# Mutating a minibinder against D,D-heptose 1,7-bisphosphate phosphatase

The binder covered a patch of helices and adjoining loops on D,D-heptose 1,7-bisphosphate phosphatase from Bacteroidota, where aromatic and aliphatic side chains lay among polar and charged ones. The 66-residue minibinder met this surface with two helices.

Target sequence: MHSTYDKSWTLFLDRDGVINVKRENDYVKNWEEFHFIPGVLQALPKLSAIFGKIILVTNQQGIGKGVYSEKNLELIHEKMITNVTEAGGRIDKIYYCPALAKENPVCRKPNTGMAYQAKVDFPQIDFHKSVMVGDSVSDMQFGEKLGMDLVFVAQNPFSLPSDLKVCITVESLVDWVDSL

Starting binder sequence: MKKKSKEEIQKELFKKAEKKLKDFLEEYEQVKQNGGSKGNSEKMLKVIFEDFIKDIANLIRKALKQ

The predicted pose of the binder on its target:
């Protein structure tokens, strides 16, 4: 595990279960259903002071299922960014994959399409100087494929395959930020 | 401290490079078949290829420092 990060490093963040409270067996479909995890708005300014780019990467198959629209998601993200900015934090770009999981689209984690799109948009991104923070096996596989440092957000660290090595397991993004 | 032989270093390099090639081919093919707009797909394929070449160069550089 790297002991220090700086502006040459890129932070990749999952949204559900990292930024906002995850809806089990459902989706965040509108702003009223979006709730920041306690402390995240205060943690993001600290991360913004450390990392050169902060990129959000989120699987959103609810759009492909017809449960909510891209316009609904974009409105959620607009309000999320307003709150993050007002708290003094920064998210430089948001990528989402609207397609159904069963289609195995290039954009859907653990596939790496969103990361490569980010590198197209921000050519200085170096995946070997990047961190992936996520709460699922697919997040950790996404980061592992690209050689990122892996931060697993989970109550139970044994939920990962044994051959998938993470740098650290924490209960929340806030707990990871406090450890930096 | 025991140094690896040149043969061991080369074998490890080729094994790591083969894995990088396999991953590259999978990612490249997925973008080619399932990528977004045609212009964006070409940019993404270029970046995937450049990243692969960088990774191979880094593997070679590391092996040469033995």
């Amino acid at each position: 595990m790297h002991s220090t990060y700086d502006k040459s490093w890129t932070l990749f963040l999952d949204r559900d279960g990292v930024i906002n409270v995850k809806r089990e067996n459902d989706y965040v479909k509108n702003w009223e259903e979006f709730h920041f995890i306690p402390g995240v708005l205060q943690a993001l300014p600290k991360l913004s002071a450390i990392f050169g780019k902060i990129i959000l990467v989120t699987n959103q198959q609810g759009i492909g299922k017809g449960v909510y629209s891209e316009k609904n998601l974009e409105l959620i993200h607009e309000k999320m960014i307003t709150n993050v900015t007002e708290a003094g934090g920064r998210i430089d770009k948001i990528y989402y994959c609207p397609a159904l999981a069963k289609e195995n689209p290039v954009c859907r984690k653990p596939n790496t399409g969103m990361a490569y799109q980010a590198k197209v948009d921000f050519p200085q991104i170096d995946f070997h100087k990047s961190v992936m923070v996520g709460d699922s096996v697919s997040d950790m596989q996404f980061g592992e494929k690209l050689g990122m440092d892996l931060v697993f957000v989970a109550q139970n660290p044994f939920s990962l395959p044994s051959d998938l090595k993470v740098c650290i397991t924490v209960e929340s993004l806030v707990d990871w930020v406090d450890s930096l | 401290m025991k140094k690896k032989s040149k043969e061991e270093i080369q074998k490890e390099l080729f094994k790591k490079a083969e894995k990088k090639l396999k991953d590259f081919l999978e990612e490249y093919e997925q973008v080619k078949q399932n990528g977004g707009s045609k212009g964006n797909s070409e940019k993404m394929l270029k970046v995937i290829f450049e990243d692969f070449i960088k990774d191979i160069a880094n593997l070679i550089r590391k092996a040469l420092k033995q």

All structures and binding effects described here were predicted by computation, not measured. Each mutant was made from, and compared with, the best design so far, called the parent.

1. The first mutant combined Q30R, N40F and K54A. In the parent, Gln30 on helix 1 rested against target Val106. On helix 2, Asn40 hydrogen-bonded to target Gln117, and Lys54 formed a salt bridge with target Asp126 while lying near the like charge of target Lys119. Under these mutations, predicted affinity moved downward, and the parent was kept. No reliable pose emerged, so the loss of polar partners is only a possible explanation.

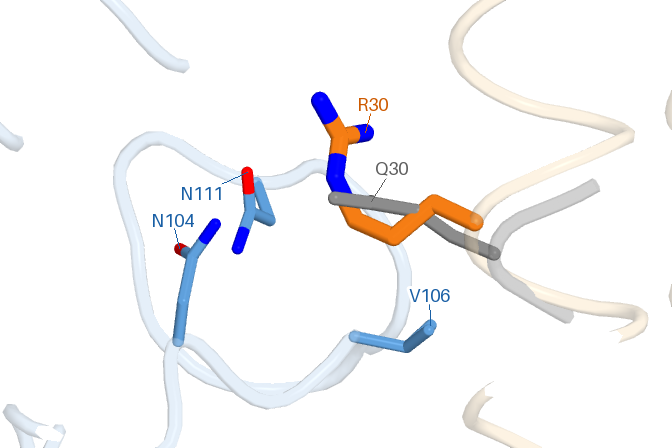
Q30R near target Asn104, Val106 and Asn111, with the old side chain gray, the new one orange and target residues blue. Dashes in these pictures mark polar contacts in a single prediction; only those that persist from model to model count as bonds in the text.

2. D51N removed the charge from Asp51 on helix 2, which hydrogen-bonded to target Tyr116, lay against that ring and target Phe127, and formed a salt bridge with target Lys119. The computed effect on binding was essentially null, and the parent stayed. Asn51 lost the salt bridge but kept the other contacts, while binder Met44 shifted from target Gln117 to Gly113. Size and hydrogen bonding apparently mattered more here than charge.

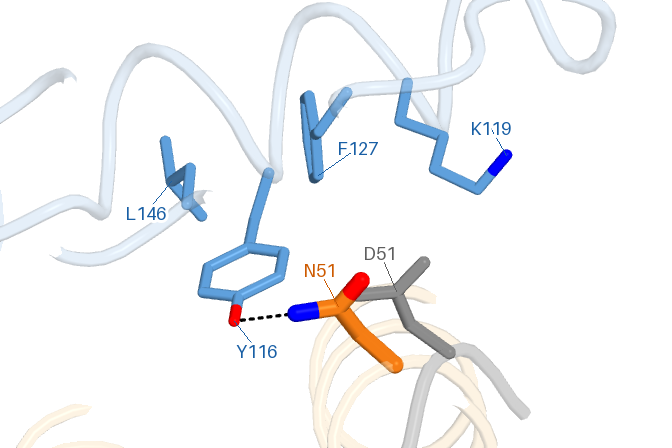
D51N among target Tyr116, Lys119, Phe127 and Leu146.

3. D23Y and N34S changed Asp23 on helix 1, which had no lasting target contact, and loop residue Asn34, which grazed target Val106. Calculations indicated that the pair favored complex formation, and this mutant became the parent. Tyr23 hydrogen-bonded to target Glu144 and leaned on target Lys145, while Ser34 settled against Val106. Binder Lys19 gained a salt bridge to Glu144, and binder Met44 traded target Gln117 for Gly113. Replacing an acid with a longer hydrogen-bond donor plausibly suited the nearby glutamate, although neither mutation was tested alone.

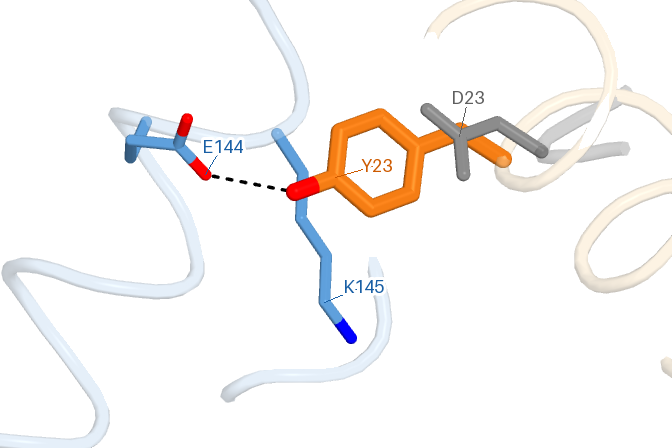
D23Y beside target Glu144 and Lys145.

4. K19N, N40S and D51N altered the residues that paired with target Glu144, Gln117 and Lys119, respectively. One would expect this mutant to bind far more weakly than the parent, and it was dropped. It could not be placed on the target with confidence. Because D51N alone had been neutral, suspicion fell on the shortened side chains at binder positions 19 and 40, or on the combination.

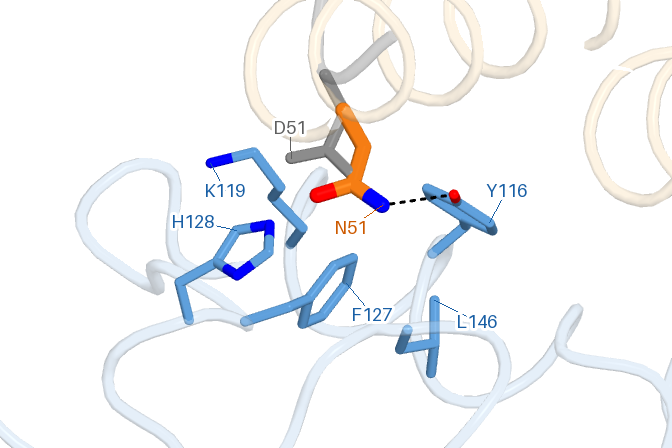
D51N with target Tyr116, Lys119, Phe127 and His128.

5. E27D and Q30L on helix 1 came together with D51N. Glu27 had hydrogen-bonded to target Thr112 and Tyr116, Gln30 had touched target Val106 and hydrogen-bonded to target Asn111, and Asp51 still paired with target Lys119. With these mutations, the modelled interaction was reinforced, and all three were carried forward. Asp27 kept its predecessor's hydrogen bonds, Leu30 lay against Val106 and Asn111, and Asn51 again gave up only the salt bridge. A nonpolar leucine may have suited the valine better, but its share was not isolated.

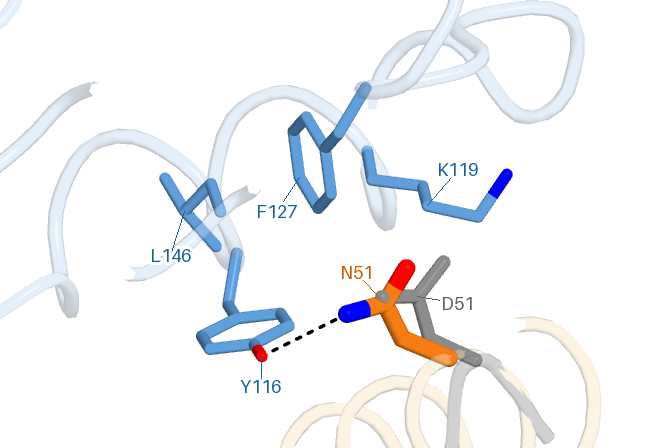
D51N alongside target Tyr116, Lys119, Phe127 and Leu146.

6. This mutant carried L30E, V47W, N51W and N58A. Leu30 had contacted target Val106 and Asn111. On helix 2, Val47 had touched target Tyr116 and Lys119, Asn51 had met target Tyr116 and Phe127, and Asn58 had brushed target His128. Binding was predicted to be greatly weakened relative to the parent, which was retained. No trustworthy pose was found. Two tryptophans may have crowded Tyr116, and a charge beside Val106 may have added to the cost.

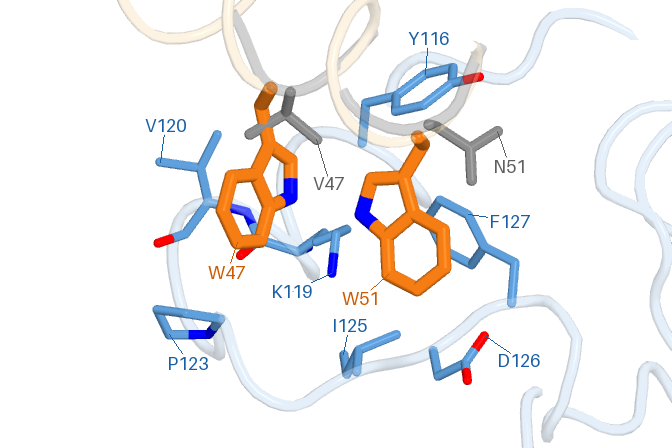
N51W and V47W laid onto the parent's pose, near target Tyr116, Lys119, Val120 and Phe127.

7. N51Y put a ring in place of the amide that hydrogen-bonded to target Tyr116 and touched target Phe127. Predicted affinity moved sharply downward, and Asn51 was kept. Tyr51 still reached Phe127, and it touched and hydrogen-bonded to target His128, but it lost Tyr116 entirely. The ring was probably too large for a site that accepted aspartate and asparagine.

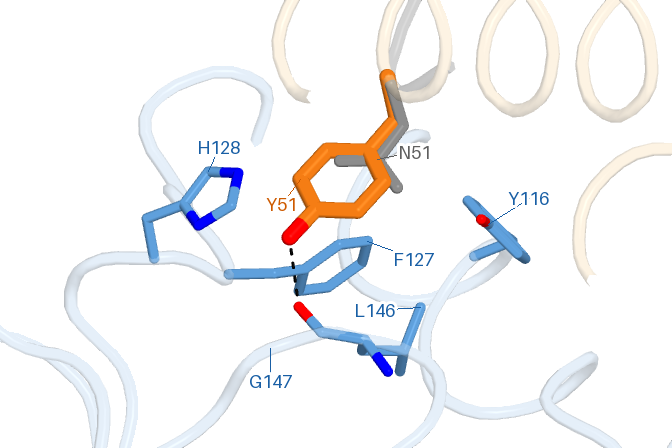
N51Y among target Tyr116, Phe127 and His128.

8. V47A trimmed the helix 2 valine that lay against target Tyr116 and Lys119. Its computed effect on binding was favorable, making this mutant the parent. Ala47 kept both neighbors, and binder Asn51 gained a hydrogen bond to the backbone of target Leu146, although binder Asp27 no longer packed against Tyr116. A smaller side chain may have let the helix sit closer, consistent with the outcome for the mutant containing Trp47.

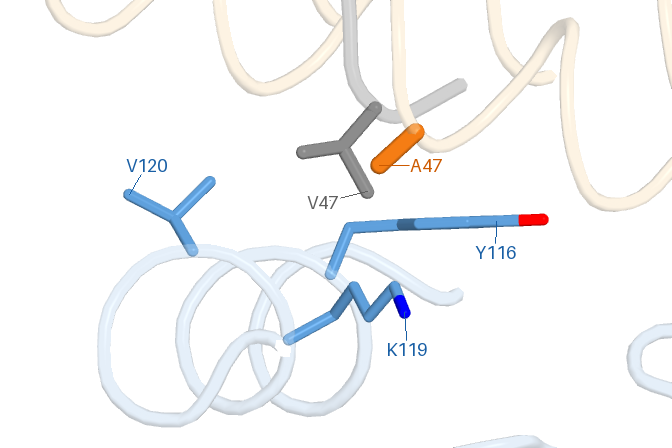
V47A beside target Tyr116, Lys119 and Val120.

9. D55S replaced the helix 2 aspartate that hydrogen-bonded to target His128. Calculations indicated that it was about neutral toward complex formation, and it was not adopted. Ser55 preserved the bond, and binder Asn51 gained one to the same histidine. A hydroxyl seemed to serve as well as a carboxylate.

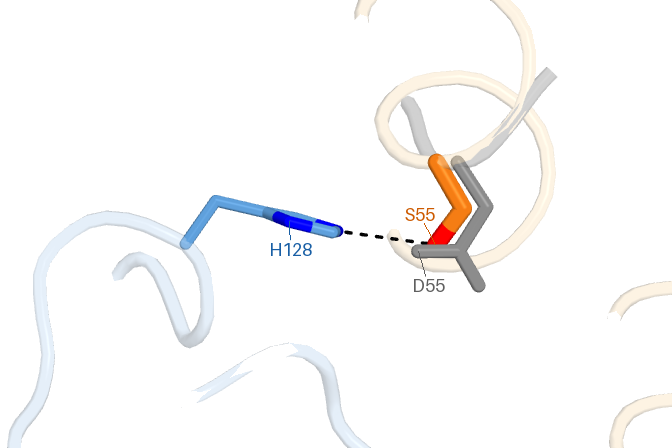
D55S next to target His128.

10. I48W enlarged the helix 2 isoleucine that rested on target Tyr116. This mutant would be expected to bind much more weakly, so the parent stood. Trp48 still touched Tyr116, but binder Ser34, Asn40 and Met44 lost their respective contacts with target Val106, Gln117 and Gly113. The bulky indole probably levered that part of the binder away.

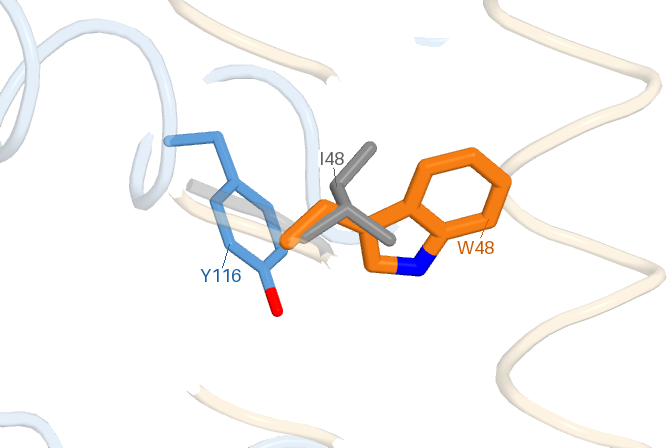
I48W against target Tyr116.

11. Y28I, G36N, D55S and N58L were made together. Tyr28 on helix 1 and Gly36 in the loop had no persistent target contacts, whereas Asp55 and Asn58 both hydrogen-bonded to target His128. The predicted interaction was strengthened, and all four mutations entered the parent. Ser55 kept its bond, Leu58 packed against His128, and binder Asn51 gained a hydrogen bond to it. Ile28 and Asn36 stayed out of steady contact. Nonpolar cover for the histidine ring may have helped, though effects on the binder's own fold could not be excluded.

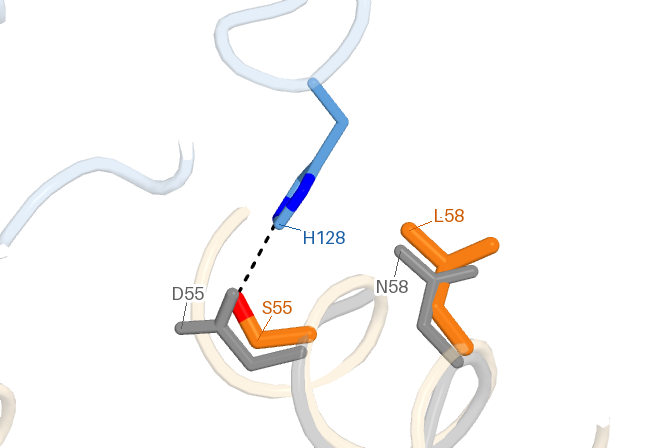
D55S and N58L around target His128.

12. K15R, K43A and L58R changed Lys15 on helix 1, which had no regular target partner, Lys43 on helix 2, which touched target Val120, and Leu58 beside target His128. Predicted binding was roughly unchanged, and the parent remained. Arg15 found no partner, Ala43 still reached Val120, and Arg58 both touched and hydrogen-bonded to His128. Binder Lys54 lost its packing against target Asp126 and His128, so gains and losses may have cancelled.

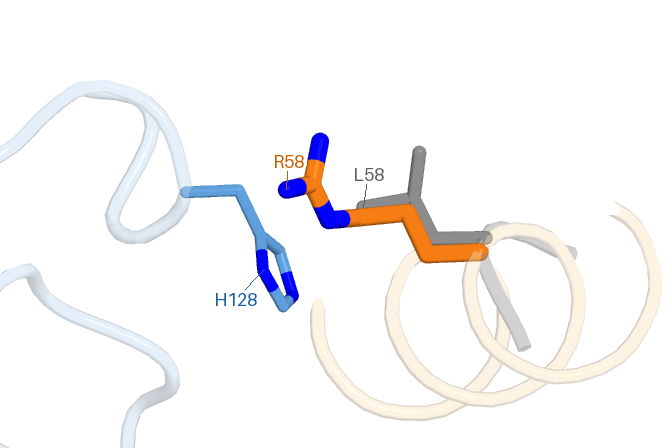
L58R beside target His128.

13. F14I on helix 1 accompanied L58R, K62E and K65A on helix 2. Of the old residues, only Leu58 consistently touched the target, at His128. Computed affinity hardly moved, and none was kept. Arg58 lay against His128 and hydrogen-bonded to it and to the backbone of target Gly147, while binder Glu50 gained a salt bridge with target Lys119. These polar contacts may have done little more than replace interactions with water.

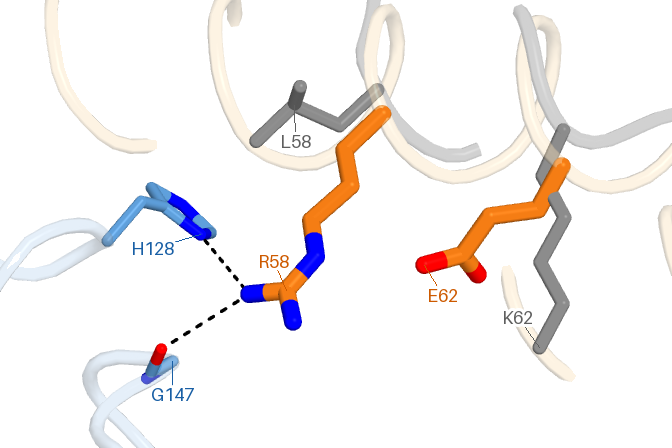
L58R and K62E with target His128 and Gly147.

14. K46E reversed the charge of a helix 2 lysine with no stable target contact. The predicted effect on binding was about nil, leaving the parent in place. Glu46 did not engage the target either. Binder Glu50 again paired with target Lys119, a salt bridge that seemed to add little.

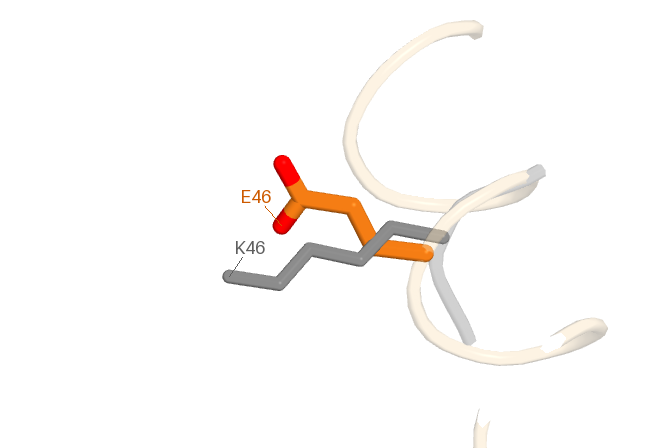
K46E, with no target residue close enough to be drawn.

15. L45E and F49T put polar side chains in place of two hydrophobic helix 2 residues, neither in steady contact with the target. Calculations indicated that the pair was roughly neutral toward complex formation, and the parent was retained. The new residues also stayed off the interface. Binder Glu26 lost its salt bridge with target Lys145, a distant change that the contacts did not explain.

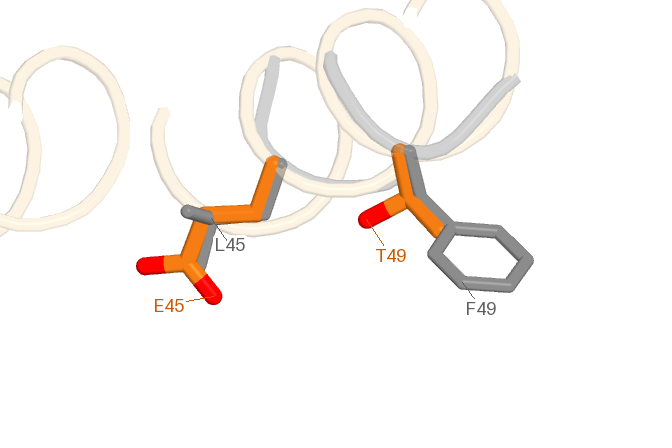
L45E and F49T, with no target residue near enough to be shown.

The best design overall was mutant 11, which carried D23Y, E27D, Y28I, Q30L, N34S, G36N, V47A, D51N, D55S and N58L. It was predicted to bind far better than the starting design, and its interface was modelled with confidence.

Final binder sequence: MKKKSKEEIQKELFKKAEKKLKYFLEDIELVKQSGNSKGNSEKMLKAIFENFIKSIALLIRKALKQ

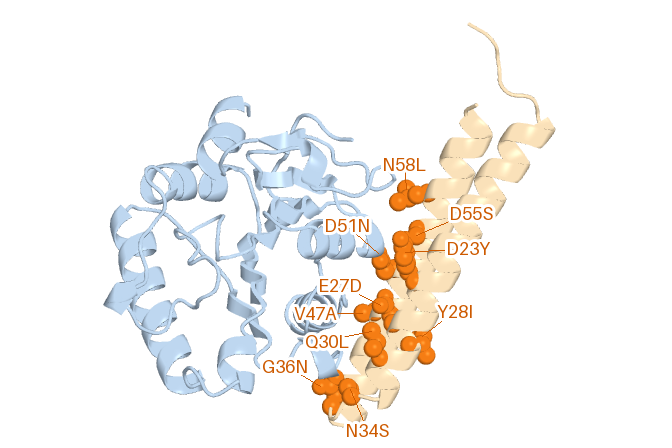
The whole final complex, with the target pale blue, the binder pale orange and side chains that differ from the start as orange spheres.

The predictions favored a close fit around target Tyr116: a small alanine at binder position 47, aliphatic Ile48, flexible Met44, and a compact hydrogen-bonding residue at 51, where charge was dispensable. Target His128 was served by a short polar side chain at binder position 55 and a longer one at 58, with leucine and arginine faring similarly.

Along helix 1 and the loop, the favored designs placed Lys19 and Tyr23 by target Glu144, a hydrogen-bonding Asp27 by target Thr112, and Leu30 and Ser34 against target Val106. On helix 2, they retained Asn40 for target Gln117 and Lys54 for target Asp126. These preferences came from grouped mutations and are individually less certain.

Above all, the predictions argued against large aromatic side chains at binder positions 48 and 51, and probably 47. Extra peripheral salt bridges and mutations confined to residues off the interface brought no clear predicted gain.